# Mutating a minibinder against a Deinococcus head decoration protein

The target is a head decoration protein from Deinococcus sp. RL, or possibly one domain of it. Its binding site combines an exposed strand with neighbouring loops and helices. All structures and binding outcomes here are computed, and none comes from an assay.

Target sequence: MDHHGSGVIVNFAAFTDASYGTAGSRVIPAGTVGELDATSGQFVPHTTGRPLLLVTDAVEGSRVAALSGYGAYTGGNVYADLLPAATQAKAAALAPHFYLQTYADVRGAS

Starting binder, 70 residues: SPAARRAQLLPIMIPVYDPAARRRGRVRNTVDVIDAARGRMITFTVPAAASMREVNRVAIRVIDEIEAED

Backbone model:
């Protein structure tokens, strides 16, 4: 899996959907697809940019959130059907950069 | 939510599973499994010559181990 080299700093305020929680205490789940904002360089919800997949849950207010950032994948193999539903909806954007497999098919063939 | 915190992302790490890159021998041979419920990443090394089937088999075993934990 290709990683963004220095990790990503998450812009939690950009993740406005209620499923992420309330301001000050948001959690952005592992596998969330985002992009790096052209101005701030921070991880924001994906629109049209190079997709990145968040490696771990990002927790607003944590030391990791403030200091070192989070891992993000830029490519590699992923089991698309294990990704968050919002990320699965972005399969067309992921396909040029990730090798998408279906876990159910892989498990059934094993 | 508890459902959103289950293991969601299971990258099968061949860091560049680009056939051209693999033929050039540039592939790092790790498998990362994300256990979102426990907030951890579990990393495995697989042989450089491992087939996709072998890599998938390792990933499945790790997922089974994670799912077996209470």

The binder's first strand lies beside target N77 and V78, while its third helix faces target Y79, Q101, Y103, V106 and R107. Each trial mutates the reference, meaning the best design so far, and is compared with it.

## Trial 1: I14T and N29W

Binder I14, in the first strand, grazes target M1, G76 and N77; binder N29, in the second, has no stable contact. The double mutant is predicted to outperform the starting design in binding and becomes the reference.

The binder shifts, bringing its R6 against target Y103 and its P11 against target L82. T14 makes only light contacts and W29 no lasting ones, so the benefit may be indirect, and neither can be credited alone.

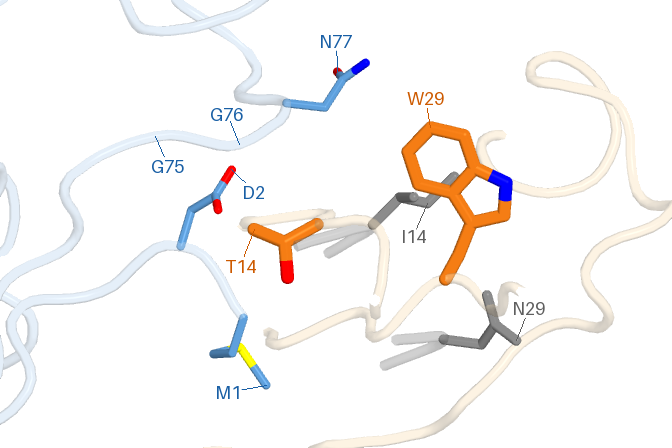
I14T and N29W, with old side chains gray, new ones orange, and target M1, D2, G75, G76 and N77 blue. Only one of the repeated predictions is pictured each time, with dashes for its possible hydrogen bonds; only those that persist from model to model count as bonds in the text.

## Trial 2: T14R and D32W

Binder T14 brushes target M1, D2, G75 and G76, while second-strand D32 hydrogen-bonds to target Y73. The computed verdict is reduced binding, so the reference stays.

No reliable bound structure emerges. Losing the hydrogen bond or crowding the interface could be responsible.

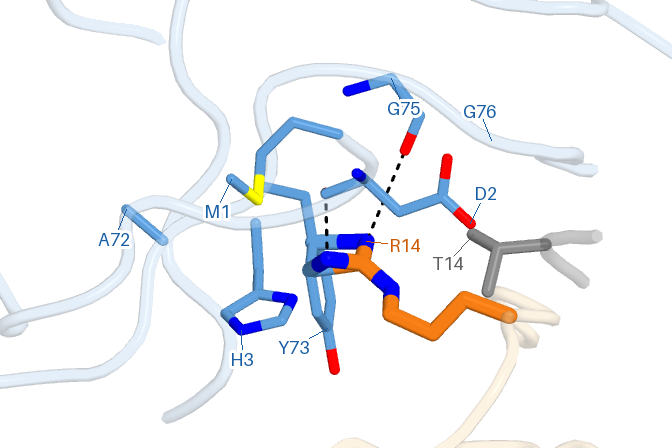
T14R with target M1, D2, H3, Y73, G75 and G76.

## Trial 3: L10I

Binder L10, in the first strand, rests against target L83. The L10I variant's predicted affinity increases greatly, and the mutation is kept.

I10 lightly touches target A30, G31, L82, L83 and P84, and binder R6 no longer sits near the like-charged target R107. These contacts hardly explain so large a gain; isoleucine's preference for strands may contribute.

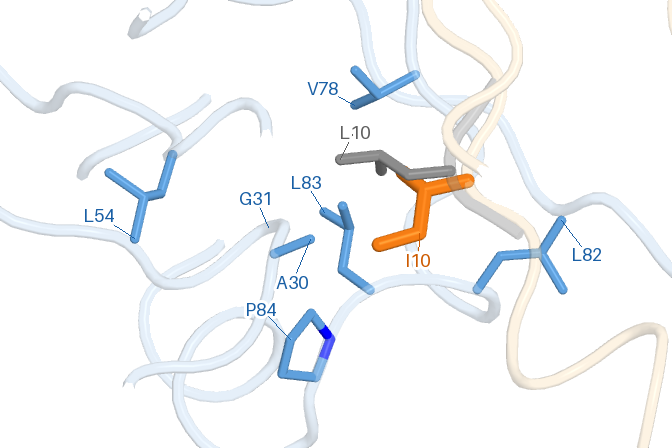
L10I with target A30, G31, L82, L83 and P84.

## Trial 4: I60Y

Binder I60, in the third helix, nestles against target V106 and R107. In the I60Y variant, the modelled hold on the target is much weaker, so I60 stays.

The variant cannot be placed reliably. Tyrosine's ring is perhaps too bulky for this space.

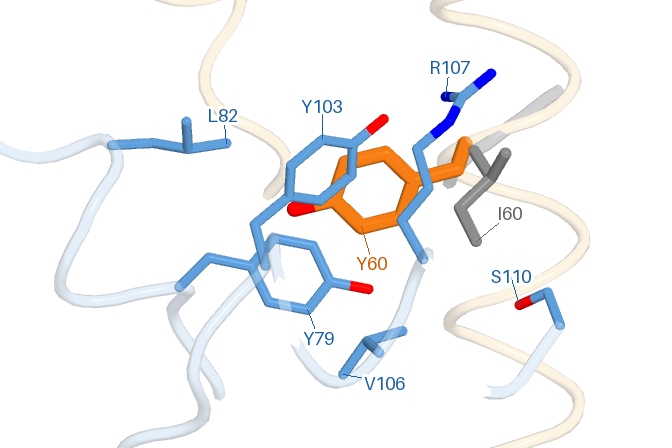
I60Y laid onto the reference pose, with target Y103, V106 and R107.

## Trial 5: N56D

Binder N56, on the same helix, hydrogen-bonds to target Y79 and Q101 and contacts target V106. Should the binder carry N56D, its affinity is expected to fall sharply. The mutation is dropped.

The binding geometry becomes uncertain. Aspartate has a similar shape but cannot donate side-chain hydrogen bonds, and burying its charge is probably costly.

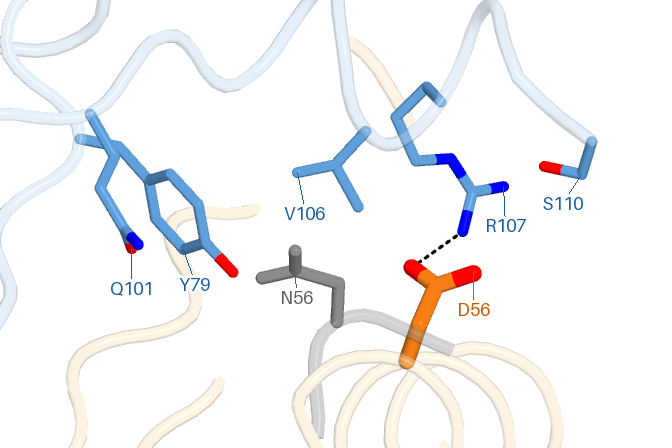
N56D with target Y79, Q101 and V106.

## Trial 6: D64L

Binder D64, further along that helix, forms a salt bridge with target R107. The binder carrying D64L is predicted to bind far less well than the reference, which stands.

No dependable pose is found. Leucine cannot pair with arginine's positive charge, a likely cause of the loss.

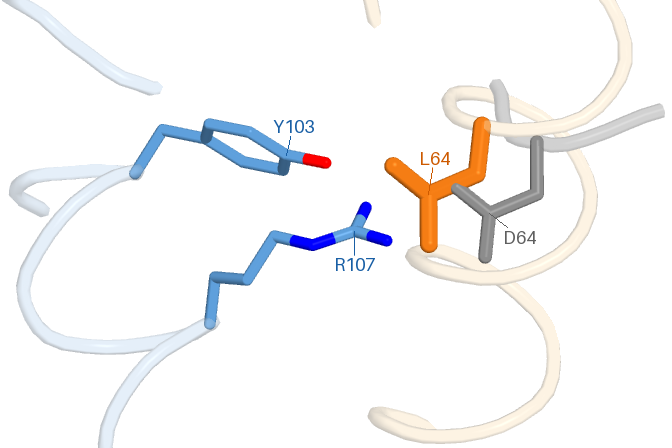
D64L laid onto the reference pose, with target Y103 and R107.

## Trial 7: P11V

Binder P11, in the first strand, lies against target Y79 and L82. The predicted verdict on P11V is improved binding, and this variant becomes the reference.

V11 still touches target Y79 and adds a hydrogen bond between their backbones. Binder I10 settles against target G31 and L83, and binder I34 reaches target Y73. Unlike proline, valine has a backbone NH and favors extended strands, which plausibly helps it lie alongside the target's strand.

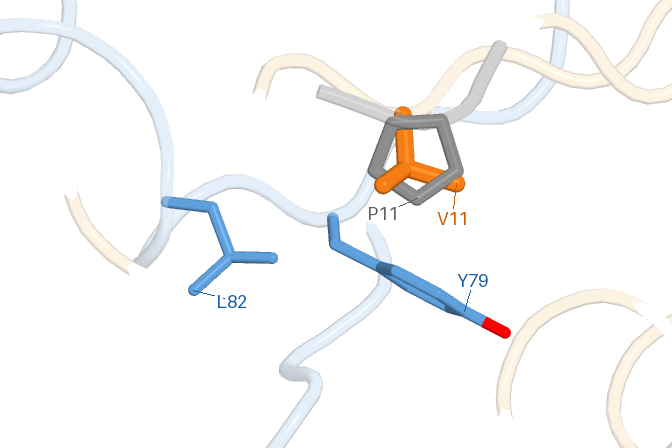
P11V with target Y79 and L82.

## Trial 8: V11M and I12N

Binder V11 pairs with target Y79, and its neighbour I12 contacts target Y73 and V78. The double mutant's computed affinity decreases steeply, and neither mutation is kept.

M11 touches target N77 and Y79, while N12 retains only target Y73. The binder moves, losing its backbone bonds to target N77 and Y79. Disrupted strand pairing probably explains the drop, though either mutation could cause it.

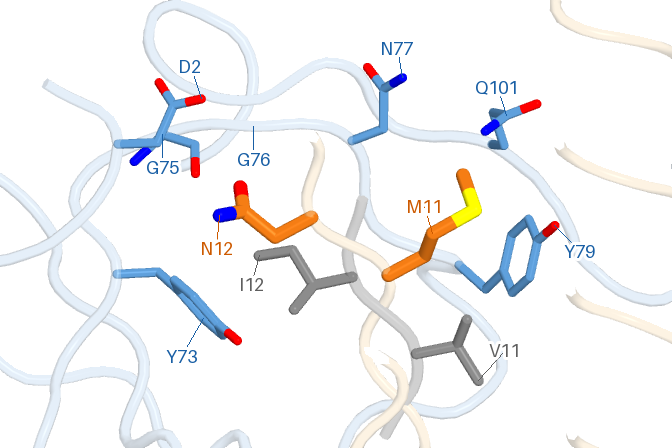
V11M and I12N with target Y73, N77 and Y79.

## Trial 9: M41L

Binder M41, in the third strand, leans on target V55. In the M41L variant, the predicted hold on the target is essentially unchanged, so the reference remains.

L41 has no persistent target contact, suggesting that methionine's contact contributes little.

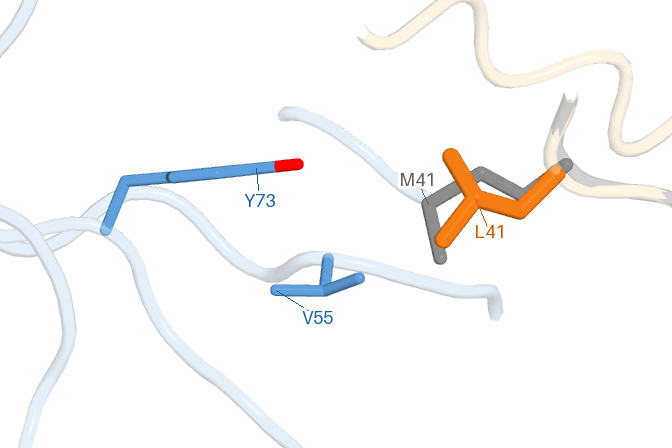
M41L with target V55 and Y73.

## Trial 10: R6V

Binder R6, in the first helix, sits against target Y103. With R6V, affinity is expected to hold about steady, and the mutation is not adopted.

V6 contacts target L82 and Y103, while binder I63 loses target Y79. These small changes may offset each other.

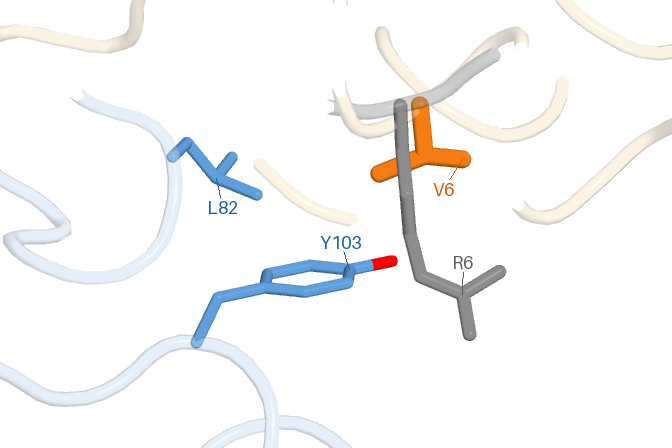
R6V with target L82 and Y103.

## Trial 11: I12M

Binder I12 fits against target Y73 and V78. The binder carrying I12M roughly matches the reference in predicted binding, so I12 stays.

M12 additionally reaches target G76 and F98, but the backbone bond from binder V11 to target Y79 disappears. Wider contact evidently need not bring a net gain.

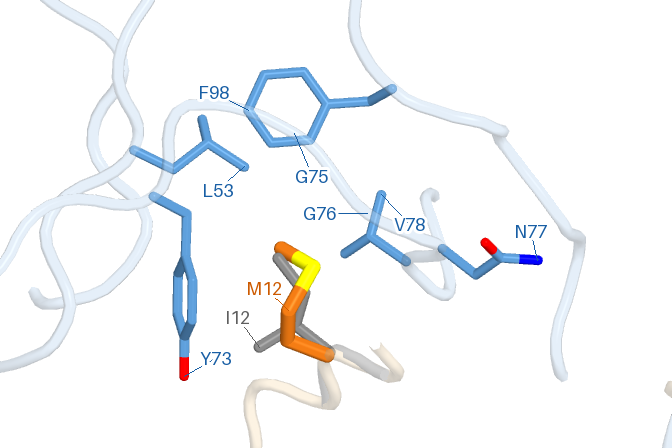
I12M with target Y73, G76, V78 and F98.

## Trial 12: N56G

Binder N56 offers its side-chain amide to target Y79 and Q101. The modelled verdict on N56G is reduced binding, and it is set aside.

G56 only skims target Y79 and V106, and binder A59 and I63 lose contact with target Y79. Together with N56D, this suggests that the neutral amide matters. Glycine may also loosen the helix.

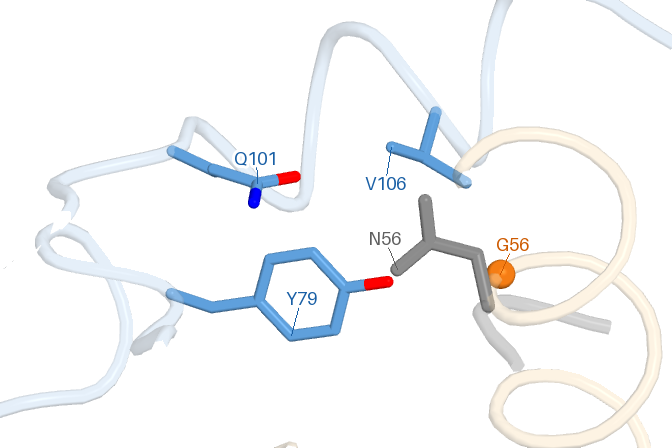
N56G with target Y79, Q101 and V106.

## Trial 13: D32W

Binder D32, which hydrogen-bonds to target Y73, now changes alone. The D32W variant's predicted affinity decreases, so D32 stays.

W32 makes only glancing contact with target Y73, binder I34 loses that ring, and binder V11 loses its backbone bond. Bulk apparently cannot replace the polar contact, which may also partly explain trial 2.

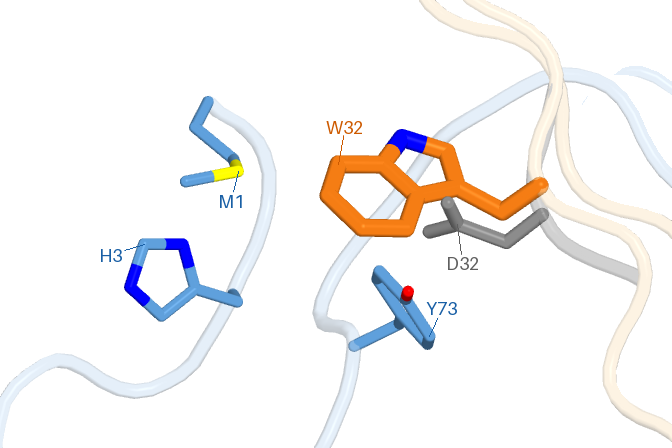
D32W with target M1, H3 and Y73.

## Trial 14: I34L and I60R

Binder I34, in the second strand, touches target V55 and Y73; binder I60 meets target V106 and R107. In the double mutant, the computed hold on the target is weaker, and both mutations are discarded.

L34 keeps only target V55. R60 trades target V106 for Y103 and hydrogen-bonds to the backbone of target R107, but brings their positive charges together. Repulsion or lost hydrophobic contact could be responsible, and the mutations' effects cannot be separated.

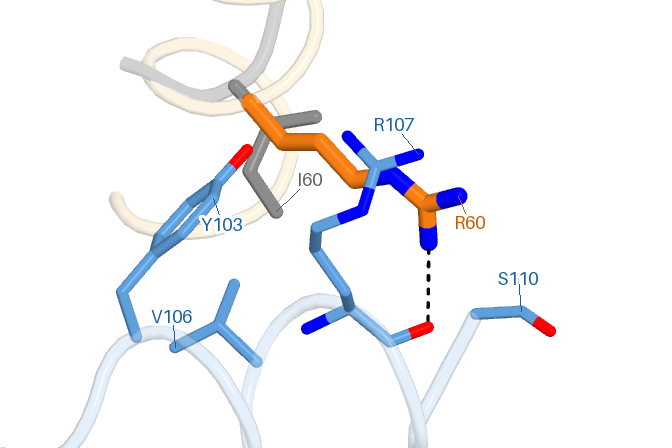
I60R with target Y103, V106, R107 and S110.

## Trial 15: L9A

Binder L9, in the loop before the first strand, just brushes target L82. Should the binder carry L9A, its affinity is predicted to fall a long way. L9 is retained.

A9 still brushes target L82, so local contacts do not explain the loss. Elsewhere, binder N56 loses its bond to target Q101, and binder I34 and I63 lose target Y73 and Y79, respectively. Leucine may support the binder's own shape.

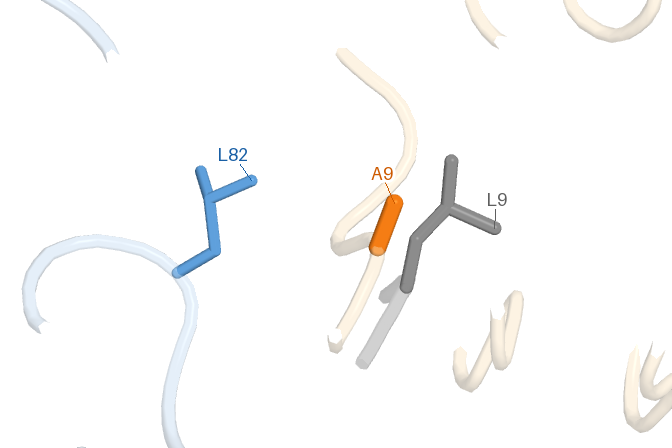
L9A with target L82.

## Trial 16: R6F

Binder R6 contacts target Y103. The binder carrying R6F is predicted to bind about as well as the reference, which is kept.

F6 merely grazes target Y103, suggesting, alongside R6V, a tolerant position. Binder V11 also loses its backbone bond to target Y79, so that bond alone may not explain valine's advantage.

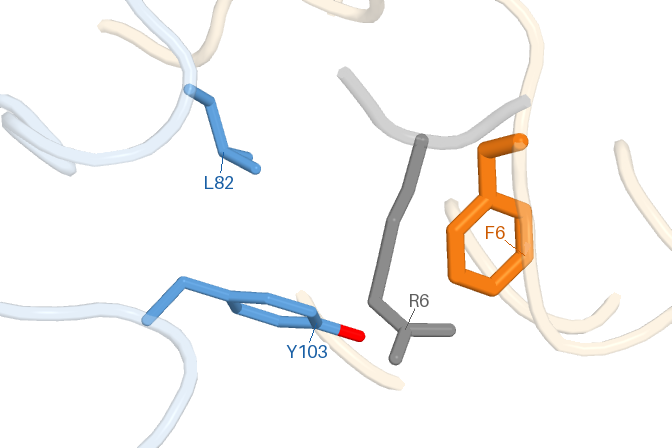
R6F with target L82 and Y103.

## The resulting design

The best design is the reference from trial 7, carrying L10I, P11V, I14T and N29W. It is predicted to bind far better than the starting binder, and its interface is modelled with confidence.

Final sequence: SPAARRAQLIVIMTPVYDPAARRRGRVRWTVDVIDAARGRMITFTVPAAASMREVNRVAIRVIDEIEAED

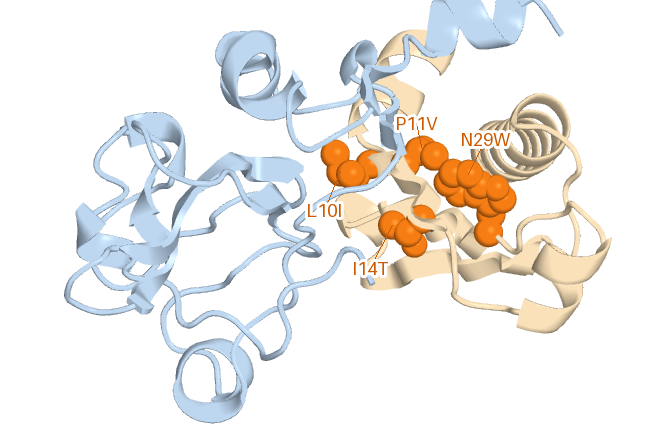
The final complex, with the target pale blue, the binder pale orange and the mutated side chains as orange spheres.

## What this target wants from a binder

The predictions favor a binder strand that pairs with the target's backbone, V11 with target Y79 and M13 with target N77. Hydrophobic residues branched near the backbone suit it: isoleucine at binder position 10 and valine at 11. Position 12 accepts isoleucine or methionine against target Y73 and V78. Binder T14 and W29 are supported only as a pair.

On the third helix, the predictions favor a neutral amide at position 56 for target Y79 and Q101, a moderately sized aliphatic residue at 60 for target V106 and R107, and an acid at 64 for target R107. They also favor keeping binder D32 as a hydrogen-bond partner for target Y73, and binder L9 despite its slight contact. Binder positions 6 and 41 tolerate the substitutions tried.

The binder changes they disfavor are alanine at 9, tryptophan at 32, aspartate or glycine at 56, tyrosine at 60 and leucine at 64, along with the combinations V11M with I12N and I34L with I60R.